# Designing a minibinder for a Monilinia BRO1 domain-containing protein

The target, a BRO1 domain-containing protein from Monilinia, possibly one domain of it: MQEELVAPYRSGMTGFPNFTLKGAMEEELETAVTSEVTLMPEFYTASQIRQFIDDKRNLTRWGVQHYQKAELDDACTLWNRCLTKINADFASATGDRLQRSGGADLLHELADLYSAVLSSIAHATSVQMETQLAGHPRQLLRAADAVASASQGRTRWLARFAHRSTWRPTAAQSAELCYREALCARLSNEPRYLPVARNKIAVADRLMPGAPVVRAEQAKIERAIRELATTAVS

The starting binder, 78 residues long: MSKEKIIELLVKQNEKVNGLYKQAHEVIEEIEEFIEDHPDMDDDDKETLEEIVSLFQDLEDALDDFTTMSFRYMLRNS

This is the structural model for those sequences.
């Protein structure tokens, strides 16, 4: 059981191309004083691009394994690690080289993966709020912020790469994050967040008209708003 | 300026945003229905209406972004 957690992680990480040239090539440069220094690869090969993607998918799958065991914090840790690695790669010269080598296809696949990981974090976090965090108001607020952060993360990812990618979230992908934000606004037990919940569930309903889970949450939000108005001094 | 006053302001603006979002949605629906009901429409006219729909979809997106931004502000300053 313990070996499986280490083995998938190590296997997924060892396939990523290292920007540091091989030591042998660096040693040849030191001993051969010529202009024929072995050039760093300008492009990643198709196999290297596939391995880069597979490494990120392995982190995602490992997180799913934790989620399936109800280990929600461990799942989110691995999913956040996946996002951090993608962000770090694209903040460096690695990102420019990946984009040149993989082009629009790589960006499309990464955007889809990035969005799926954000949705997974939002899902697991909303489950925590519903099942584990009742009676823990500070933890509820932090969890709600994590869900809202996931929604912003997708928006910021799209803005960063919109001119280089045709990827757009599906209506279902967009509706899910709006639904989860609405749910978390209601579950935080702060009446002042109910206008937020109402706005977000309206967006989800627009994107997925008639979706049963969206309609059920909308009814709960409207009931909470009515209950607040009934208890206020009118 | 107390952060509580800013939170009170953002709550009021979220109440207004609900109405704005509904109105933007109605505009989109009415124009899309008109396009669907007139399949013989000139291509240039159809393109103009689709551009107007796109502008209102951008408005819906901006209102949604405001909702998330204001929610995060309130969560972090409560």
């Amino acid at each position: 059981m313990q070996e499986e957690l280490v083995a998938p992680y190590r296997s997924g990480m060892t396939g990523f191309p290292n920007f540091t040239l091989k030591g042998a090539m660096e040693e040849e440069l030191e001993t051969a004083v010529t202009s024929e220094v072995t050039l760093m690869p300008e492009f990643y090969t198709a196999s290297q691009i596939r391995q880069f993607i597979d490494d990120k998918r392995n982190l995602t799958r490992w997180g799913v394994q934790h989620y399936q065991k109800a280990e929600l914090d461990d799942a989110c840790t691995l999913w956040n690690r996946c996002l951090t690695k993608i962000n770090a790669d694209f903040a460096s010269a690695t990102g420019d080289r990946l984009q040149r080598s993989g082009g629009a296809d790589l960006l499309h696949e990464l955007a889809d993966l990035y969005s799926a990981v954000l949705s997974s974090i939002a899902h697991a976090t909303s489950v925590q709020m519903e099942t584990q965090l009742a009676g823990h108001p500070r933890q509820l607020l932090r969890a709600a912020d994590a869900v809202a952060s996931a929604s912003q993360g997708r928006t910021r990812w799209l803005a960063r790469f919109a001119h280089r990618s045709t990827w757009r979230p599906t209506a279902a992908q967009s509706a899910e994050l709006c639904y989860r934000e609405a749910l978390c606004a209601r579950l935080s037990n702060e009446p002042r967040y109910l206008p937020v919940a109402r706005n977000k569930i309206a967006v989800a309903d627009r994107l997925m008209p008639g979706a049963p889970v969206v309609r059920a949450e909308q009814a709960k939000i409207e009931r909470a708003i009515r209950e607040l108005a009934t208890t206020a001094v009118s | 300026m107390s952060k509580e006053k800013i939170i009170e302001l953002l709550v009021k603006q979220n109440e207004k945003v609900n109405g704005l979002y509904k109105q933007a949605h109605e505009v989109i629906e009415e124009i899309e229905e008109f396009i669907e009901d007139h399949p013989d429409m000139d291509d240039d006219d159809k393109e103009t209406l689709e551009e107007i729909v796109s502008l209102f979809q951008d408005l819906e997106d901006a209102l949604d972004d405001f909702t998330t931004m204001s929610f995060r502000y309130m969560l972090r300053n409560s």

The site is a helical surface running from target Leu141 to Arg206, where small nonpolar side chains lie among charged and polar ones. The binder meets it with two helices. All structures and binding effects here are computed predictions, not measurements.

Each variant makes one or two swaps in the baseline, the best design so far, and is compared with it.

## 1. Asn14→Ser + Arg76→Ile

Problem: What follows from shortening a polar residue in helix 1 and removing a charge from helix 2?

Solution: The pair is predicted to destabilize the complex. Ser14 keeps a backbone hydrogen bond to target Asn199 but loses a second bond there, along with packing on target Pro195. Ile76 scarcely reaches target Asp145, which arginine lay against. Either loss could be responsible.

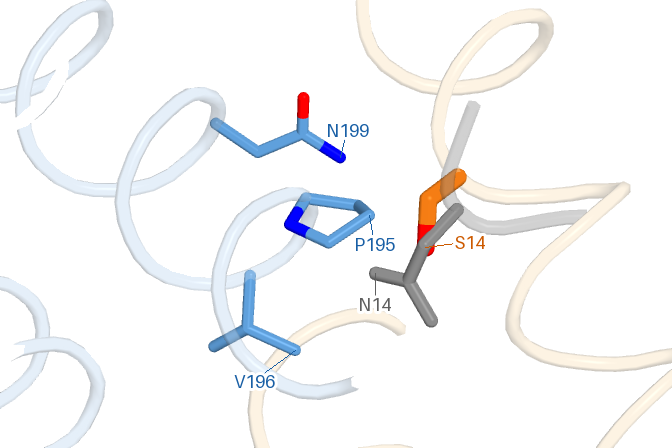
Asn14→Ser near target Pro195, Val196 and Asn199, with the old side chain gray, the new one orange and the target blue. In every panel, a dashed line is a polar contact in that particular model; the description keeps to bonds found in a majority of the models.

## 2. Thr68→Val

Problem: Can a methyl replace this hydroxyl in helix 2?

Solution: The modelled interface deteriorates sharply, leaving no reliable pose. Thr68 rests on target Ala148, Gln152 and Glu181 and hydrogen-bonds to Glu181 and Lys200. Valine has a similar shape but no hydroxyl, so it probably leaves those charged groups short of a partner.

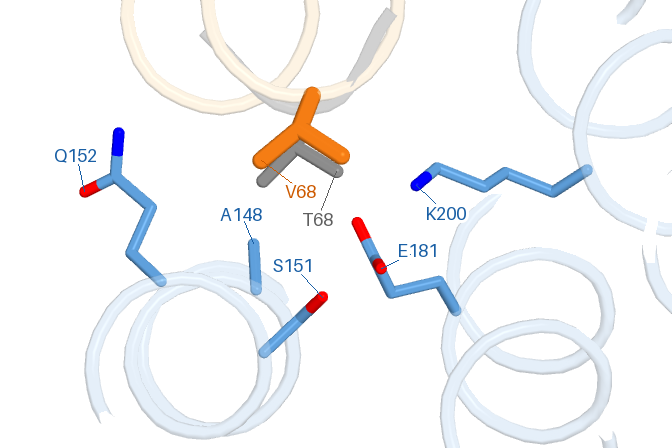
Thr68→Val overlaid on the earlier pose, near target Ala148, Gln152, Glu181 and Lys200.

## 3. Asp64→Arg

Problem: What does reversing this charge in helix 2 do?

Solution: The swap is predicted to destabilize the complex. Arg64 retains the backbone hydrogen bond to target Lys200 and the packing on target Val203, but loses aspartate's salt bridge to Lys200. That lysine likely prefers an acidic neighbour.

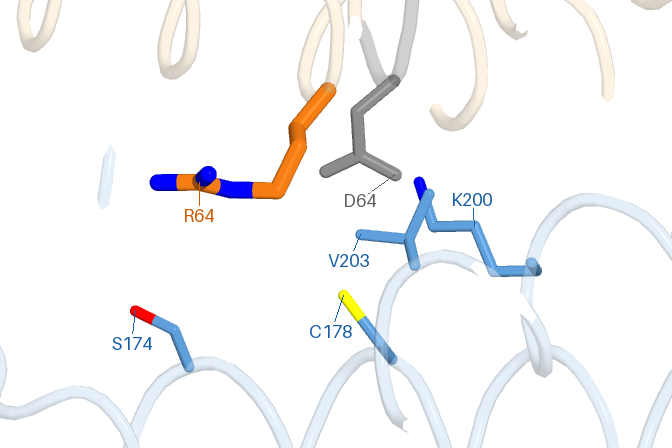
Asp64→Arg beside target Lys200 and Val203.

## 4. Asp65→Arg + Leu75→Glu

Problem: How does helix 2 take a reversed charge and an added one?

Solution: The modelled interface deteriorates, and the binder adopts a different pose. Leu75 had nestled against target Leu141, Ala144, Asp145 and Tyr193, whereas Glu75 hydrogen-bonds to target Asn58. Position 65 goes from grazing target Thr155 to no stable contact. A largely nonpolar patch with an aspartate plausibly rejects glutamate, though neither swap is tested alone.

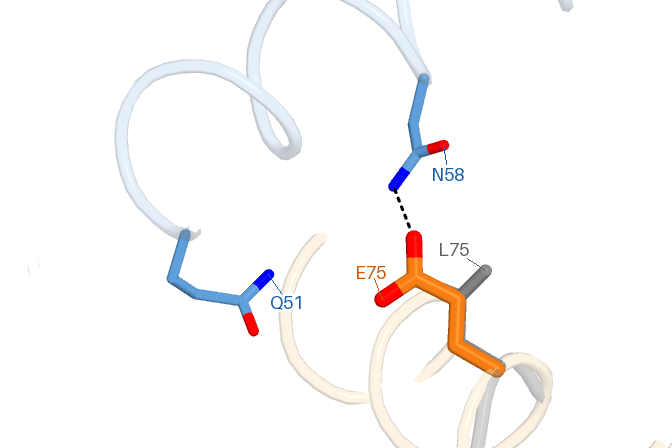
Leu75→Glu near target Gln51 and Asn58, with the old binder overlaid on the new pose.

## 5. Tyr21→Gln

Problem: Does this helix 1 position need its aromatic ring?

Solution: Predicted stability is essentially unchanged, so the baseline stays. Tyrosine lies against target Ala202, Val203 and Arg206, while glutamine only brushes the last two. The ring seems dispensable, though new contacts elsewhere may compensate.

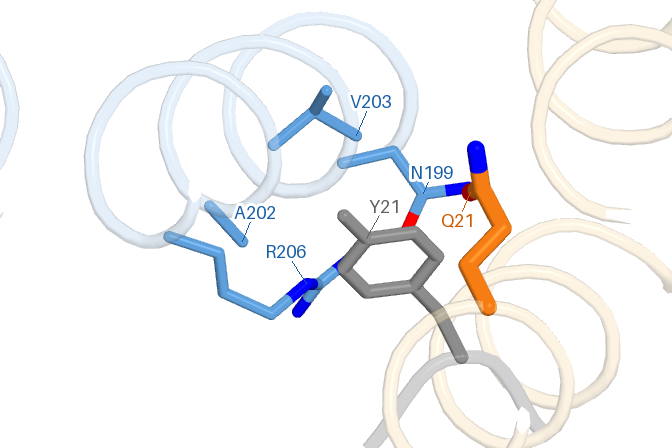
Tyr21→Gln near target Ala202, Val203 and Arg206.

## 6. Asn18→Asp + Phe71→Trp

Problem: What about an acid in helix 1 and a larger ring in helix 2?

Solution: Together they are predicted to destabilize the complex. Asp18 gains a salt bridge to target Arg206 but gives up packing on target Arg198 and a backbone bond to Asn199. Trp71 keeps phenylalanine's contacts with target Ala148, Ala185, Tyr193 and Val196, adding Ala144, Glu181 and Cys184. Meanwhile, binder Val11 and Asn14 lose contacts, so the local gains may come at the expense of the overall fit.

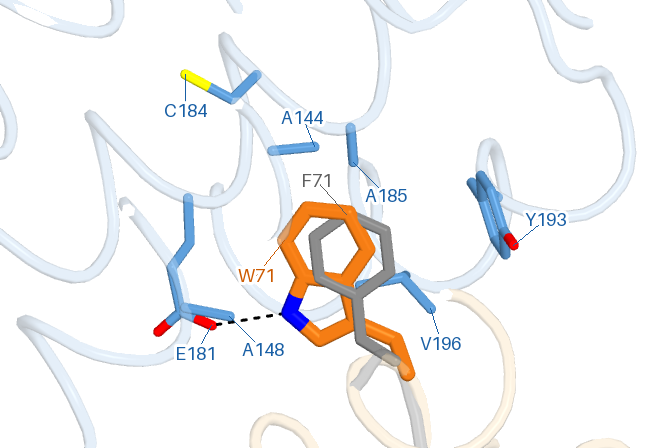
Phe71→Trp among target Ala148, Glu181, Ala185, Tyr193 and Val196.

## 7. Arg72→Asn

Problem: Can a short amide stand in for this helix 2 arginine?

Solution: The modelled interface deteriorates severely, and no dependable pose emerges. Arg72 forms a salt bridge with target Asp145, lies along target Ala148, Ser149 and Gln152, and hydrogen-bonds to Gln152. Asparagine is probably too short to span these partners.

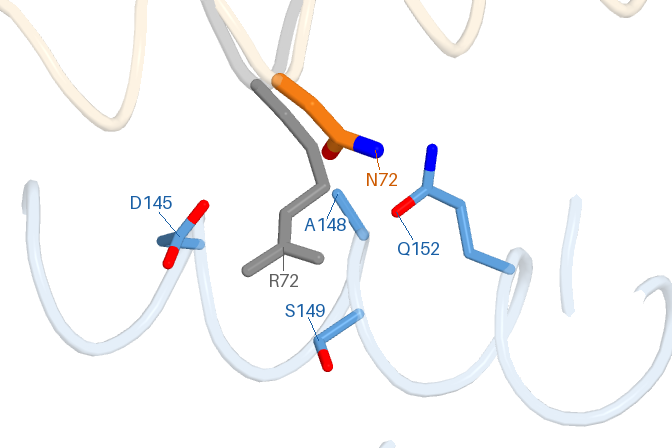
Arg72→Asn overlaid on the earlier pose, near target Asp145, Ala148, Ser149 and Gln152.

## 8. His25→Ile

Problem: What happens when this helix 1 position becomes nonpolar?

Solution: The swap is predicted to stabilize the complex, and this variant becomes the baseline. Ile25 loses histidine's hydrogen bond to target Arg206 but still leans on that residue. Binder Glu29 now forms a salt bridge with Arg206, and binder Val17 reaches target Asn199. Isoleucine may suit the arginine's hydrocarbon stem while freeing its charged tip.

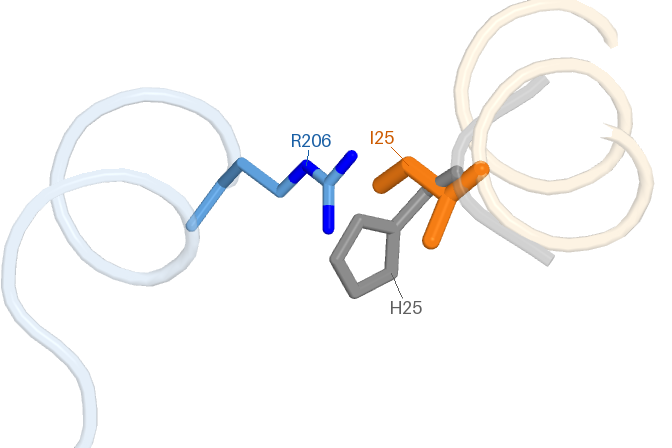
His25→Ile beside target Arg206.

## 9. Leu20→Ile

Problem: Does moving a side-chain branch matter here in helix 1?

Solution: The modelled interface holds about level, and the baseline stays. Neither residue makes lasting contact with the target, which probably explains the indifference.

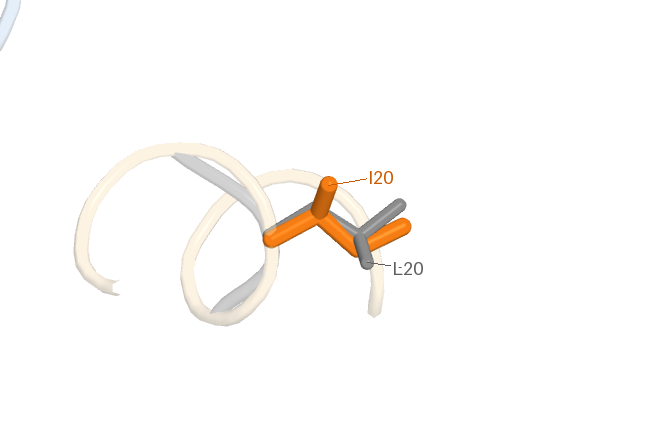
Leu20→Ile, with no target residue close enough to draw.

## 10. Glu29→Tyr + Glu60→Trp

Problem: Can aromatics replace one glutamate on each helix?

Solution: The pair is predicted to destabilize the complex greatly. Both glutamates had salt bridges to target Arg206. Tyr29 instead rests on target Arg206 and Leu207, and Trp60 hardly meets target Val203 and Leu207. Binder Glu26 picks up a bridge to Arg206, but Val11 and Asn14 lose contacts. Lost charge pairing and added bulk could both contribute.

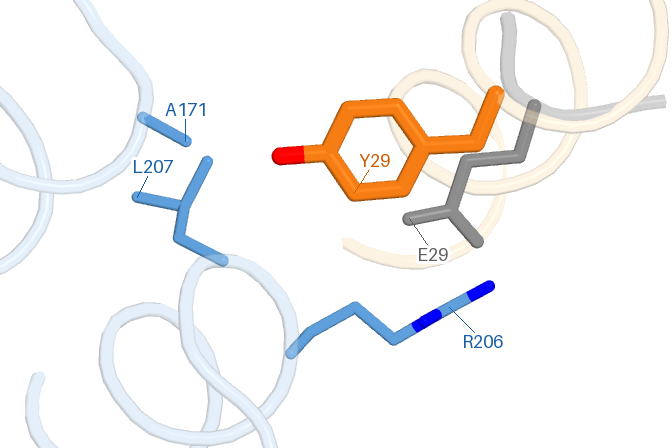
Glu29→Tyr near target Arg206 and Leu207, with the old binder overlaid on the new pose.

## 11. Val17→Ile + Glu29→Pro

Problem: How does helix 1 respond to an extra carbon and a proline?

Solution: The modelled interface deteriorates markedly. Ile17 touches target Asn199 as valine did, while Pro29 loses the salt bridge to target Arg206. Proline cannot donate a backbone hydrogen bond and often distorts helices, making it the likelier cause, though its effect is not isolated.

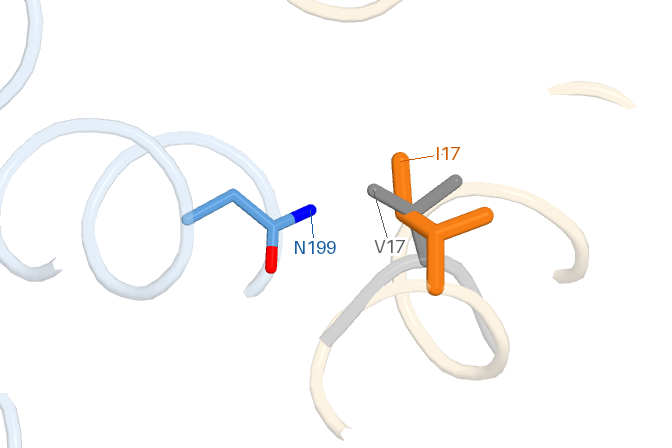
Val17→Ile beside target Asn199.

## 12. Asn18→Tyr + Tyr21→Leu

Problem: What if the aromatic ring moves one turn along helix 1?

Solution: The modelled interface improves, and both swaps enter the baseline. Tyr18 preserves the packing on target Arg198 and the backbone bond to target Asn199. Leu21 sits against target Asn199 and Val203, leaving Ala202 and Arg206, which binder Ile25 and Ile28 now respectively reach. Better nonpolar packing may outweigh the loss of binder Glu29's salt bridge, but the credit cannot be divided between the swaps.

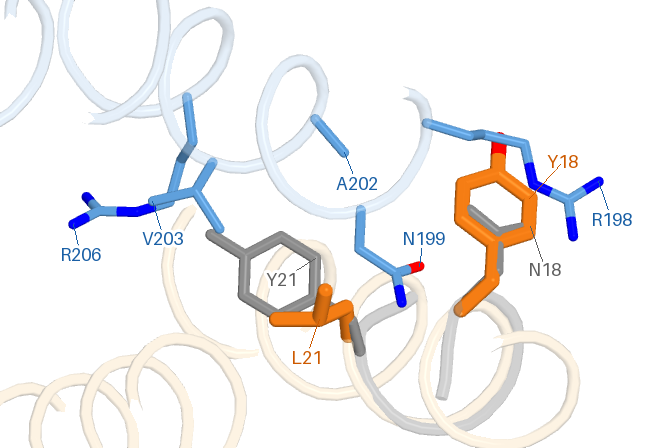
Asn18→Tyr + Tyr21→Leu near target Arg198, Asn199, Ala202, Val203 and Arg206.

## 13. Arg72→Phe

Problem: Would an aromatic ring serve at position 72?

Solution: This swap is predicted to destabilize the complex strongly, with no credible pose. Phenylalanine removes a like-charge approach to target Arg156, but cannot reproduce arginine's polar bonds to target Asp145 and Gln152. Size alone appears insufficient.

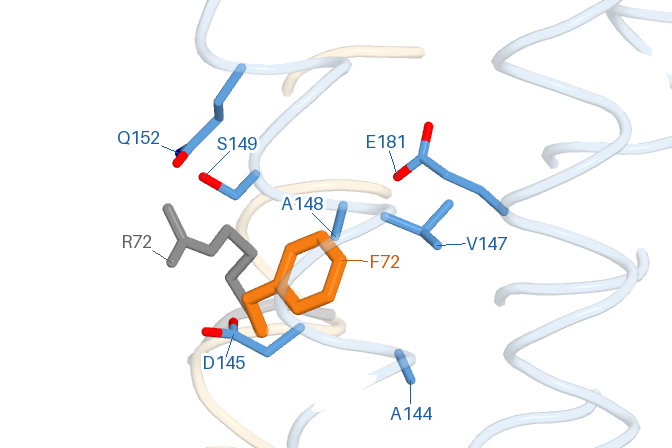
Arg72→Phe overlaid on the earlier pose, near target Asp145, Ala148, Ser149 and Gln152.

## 14. Phe71→Trp

Problem: How does this tryptophan fare as a single swap in the present baseline?

Solution: The modelled interface deteriorates drastically and the pose becomes uncertain. The hollow formed by target Ala148, Ala185, Tyr193 and Val196 seems better sized for phenylalanine. Tryptophan did find room in variant 6, but that design also lost ground.

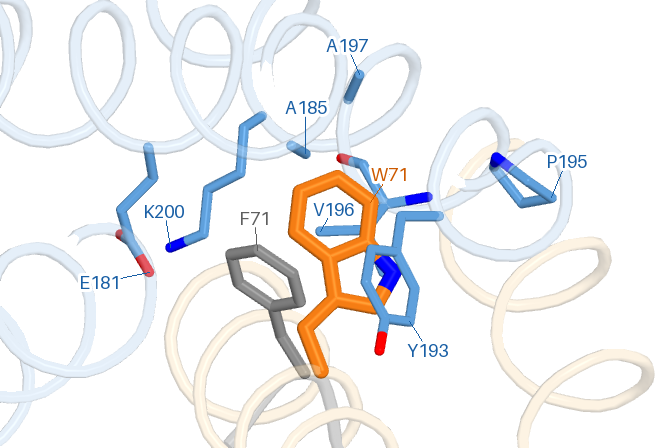
Phe71→Trp overlaid on the earlier pose, near target Ala185, Tyr193 and Val196.

## 15. Glu4→Asp + Arg72→Gln

Problem: What comes of a shorter acid in helix 1 and glutamine at position 72?

Solution: Predicted stability barely changes, so the baseline is retained. Salt bridges to target Arg192 and Asp145 both disappear, but Gln72 still lies on target Ala148 and hydrogen-bonds to Ser149 and Gln152. Set beside asparagine and phenylalanine, this suggests that position 72 needs reach and hydrogen bonding more than charge.

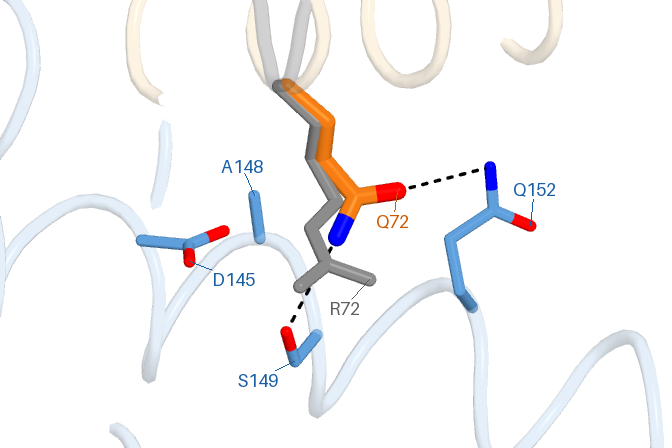
Arg72→Gln near target Asp145, Ala148, Ser149 and Gln152.

## 16. Ile28→Trp + Arg76→Tyr

Problem: Is there room for a new aromatic on each helix?

Solution: The pair is predicted to destabilize the complex heavily, and no trustworthy pose remains. Ile28 had rested on target Arg206, and Arg76 on target Asp145. Crowding, or the loss of positive charge near Asp145, could be responsible.

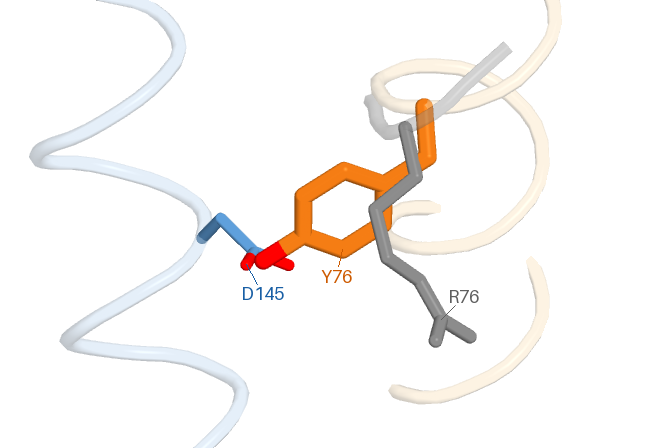
Arg76→Tyr overlaid on the earlier pose, beside target Asp145.

## 17. Asp65→Asn + Thr68→Ser

Problem: Does helix 2 accept two conservative swaps?

Solution: The modelled interface deteriorates sharply, without a settled pose. In the baseline, Asp65 hydrogen-bonds to target Thr155, while Thr68 bonds to target Glu181 and Lys200 and packs against Ala148 and Glu181. Serine keeps the hydroxyl, so threonine's methyl may matter too, unless the lost charge at position 65 is the cause.

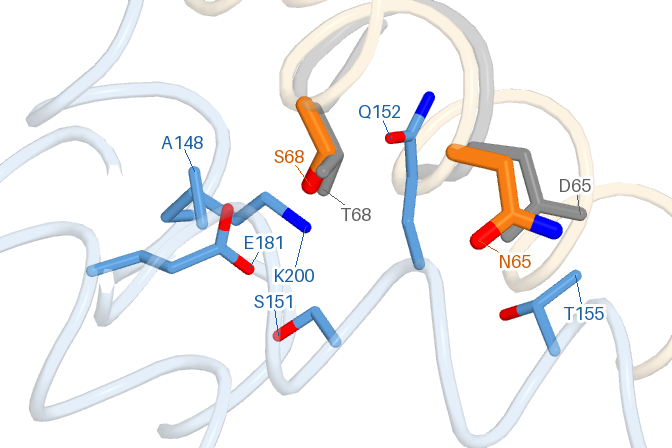
Asp65→Asn + Thr68→Ser overlaid on the earlier pose, near target Ala148, Thr155, Glu181 and Lys200.

## 18. Met69→Gln

Problem: Can this helix 2 methionine become polar?

Solution: The swap is predicted to destabilize the complex severely, leaving no convincing pose. Met69 only skims target Gln152, so its contacts do not explain the result.

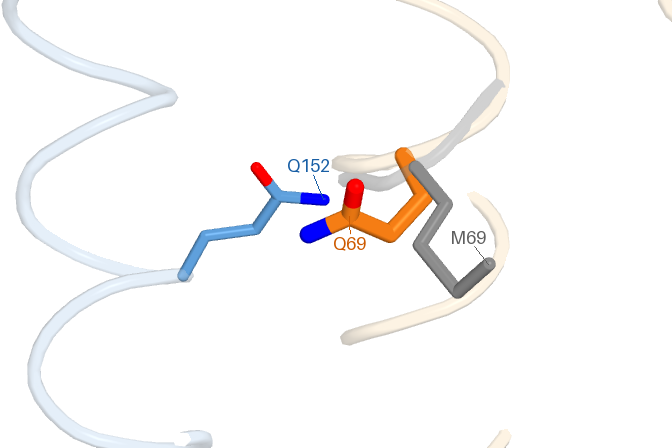
Met69→Gln overlaid on the earlier pose, beside target Gln152.

## What this target wants from a binder

The best design is variant 12, which carries Asn18→Tyr + Tyr21→Leu + His25→Ile. Its interface is modelled with confidence and is predicted to be more stable than the starting one.

Its sequence: MSKEKIIELLVKQNEKVYGLLKQAIEVIEEIEEFIEDHPDMDDDDKETLEEIVSLFQDLEDALDDFTTMSFRYMLRNS

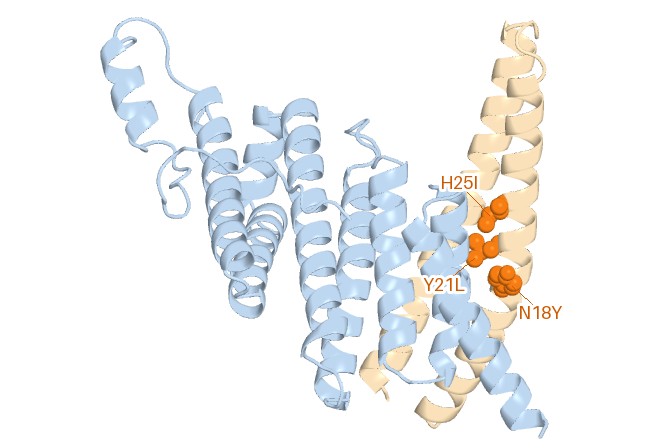
The final complex, with the target pale blue, the binder pale orange and the side chains that differ from the start as orange spheres.

On binder helix 2, the predictions favor an acid at 64 for target Lys200, threonine at 68 between target Glu181 and Lys200, and phenylalanine at 71 beside target Tyr193 and Val196. Position 72 suits a long hydrogen-bonding side chain, arginine or glutamine, that reaches target Gln152. Met69 is best kept for reasons that remain unclear, and so is Leu75, although it is only changed as part of a pair.

On binder helix 1, they favor Tyr18 together with Leu21, followed by Ile25, providing largely nonpolar packing along the target from Arg198 to Arg206. Paired swaps also give tentative support to keeping Asn14 at target Asn199, and Glu29 and helix 2's Glu60 around target Arg206.

The predictions argue against tryptophan at 71, a positive charge at 64, valine at 68, and short or aromatic residues at 72. Less certainly, they discourage glutamate at 75, proline at 29, and added aromatics at 28, 29, 60 and 76.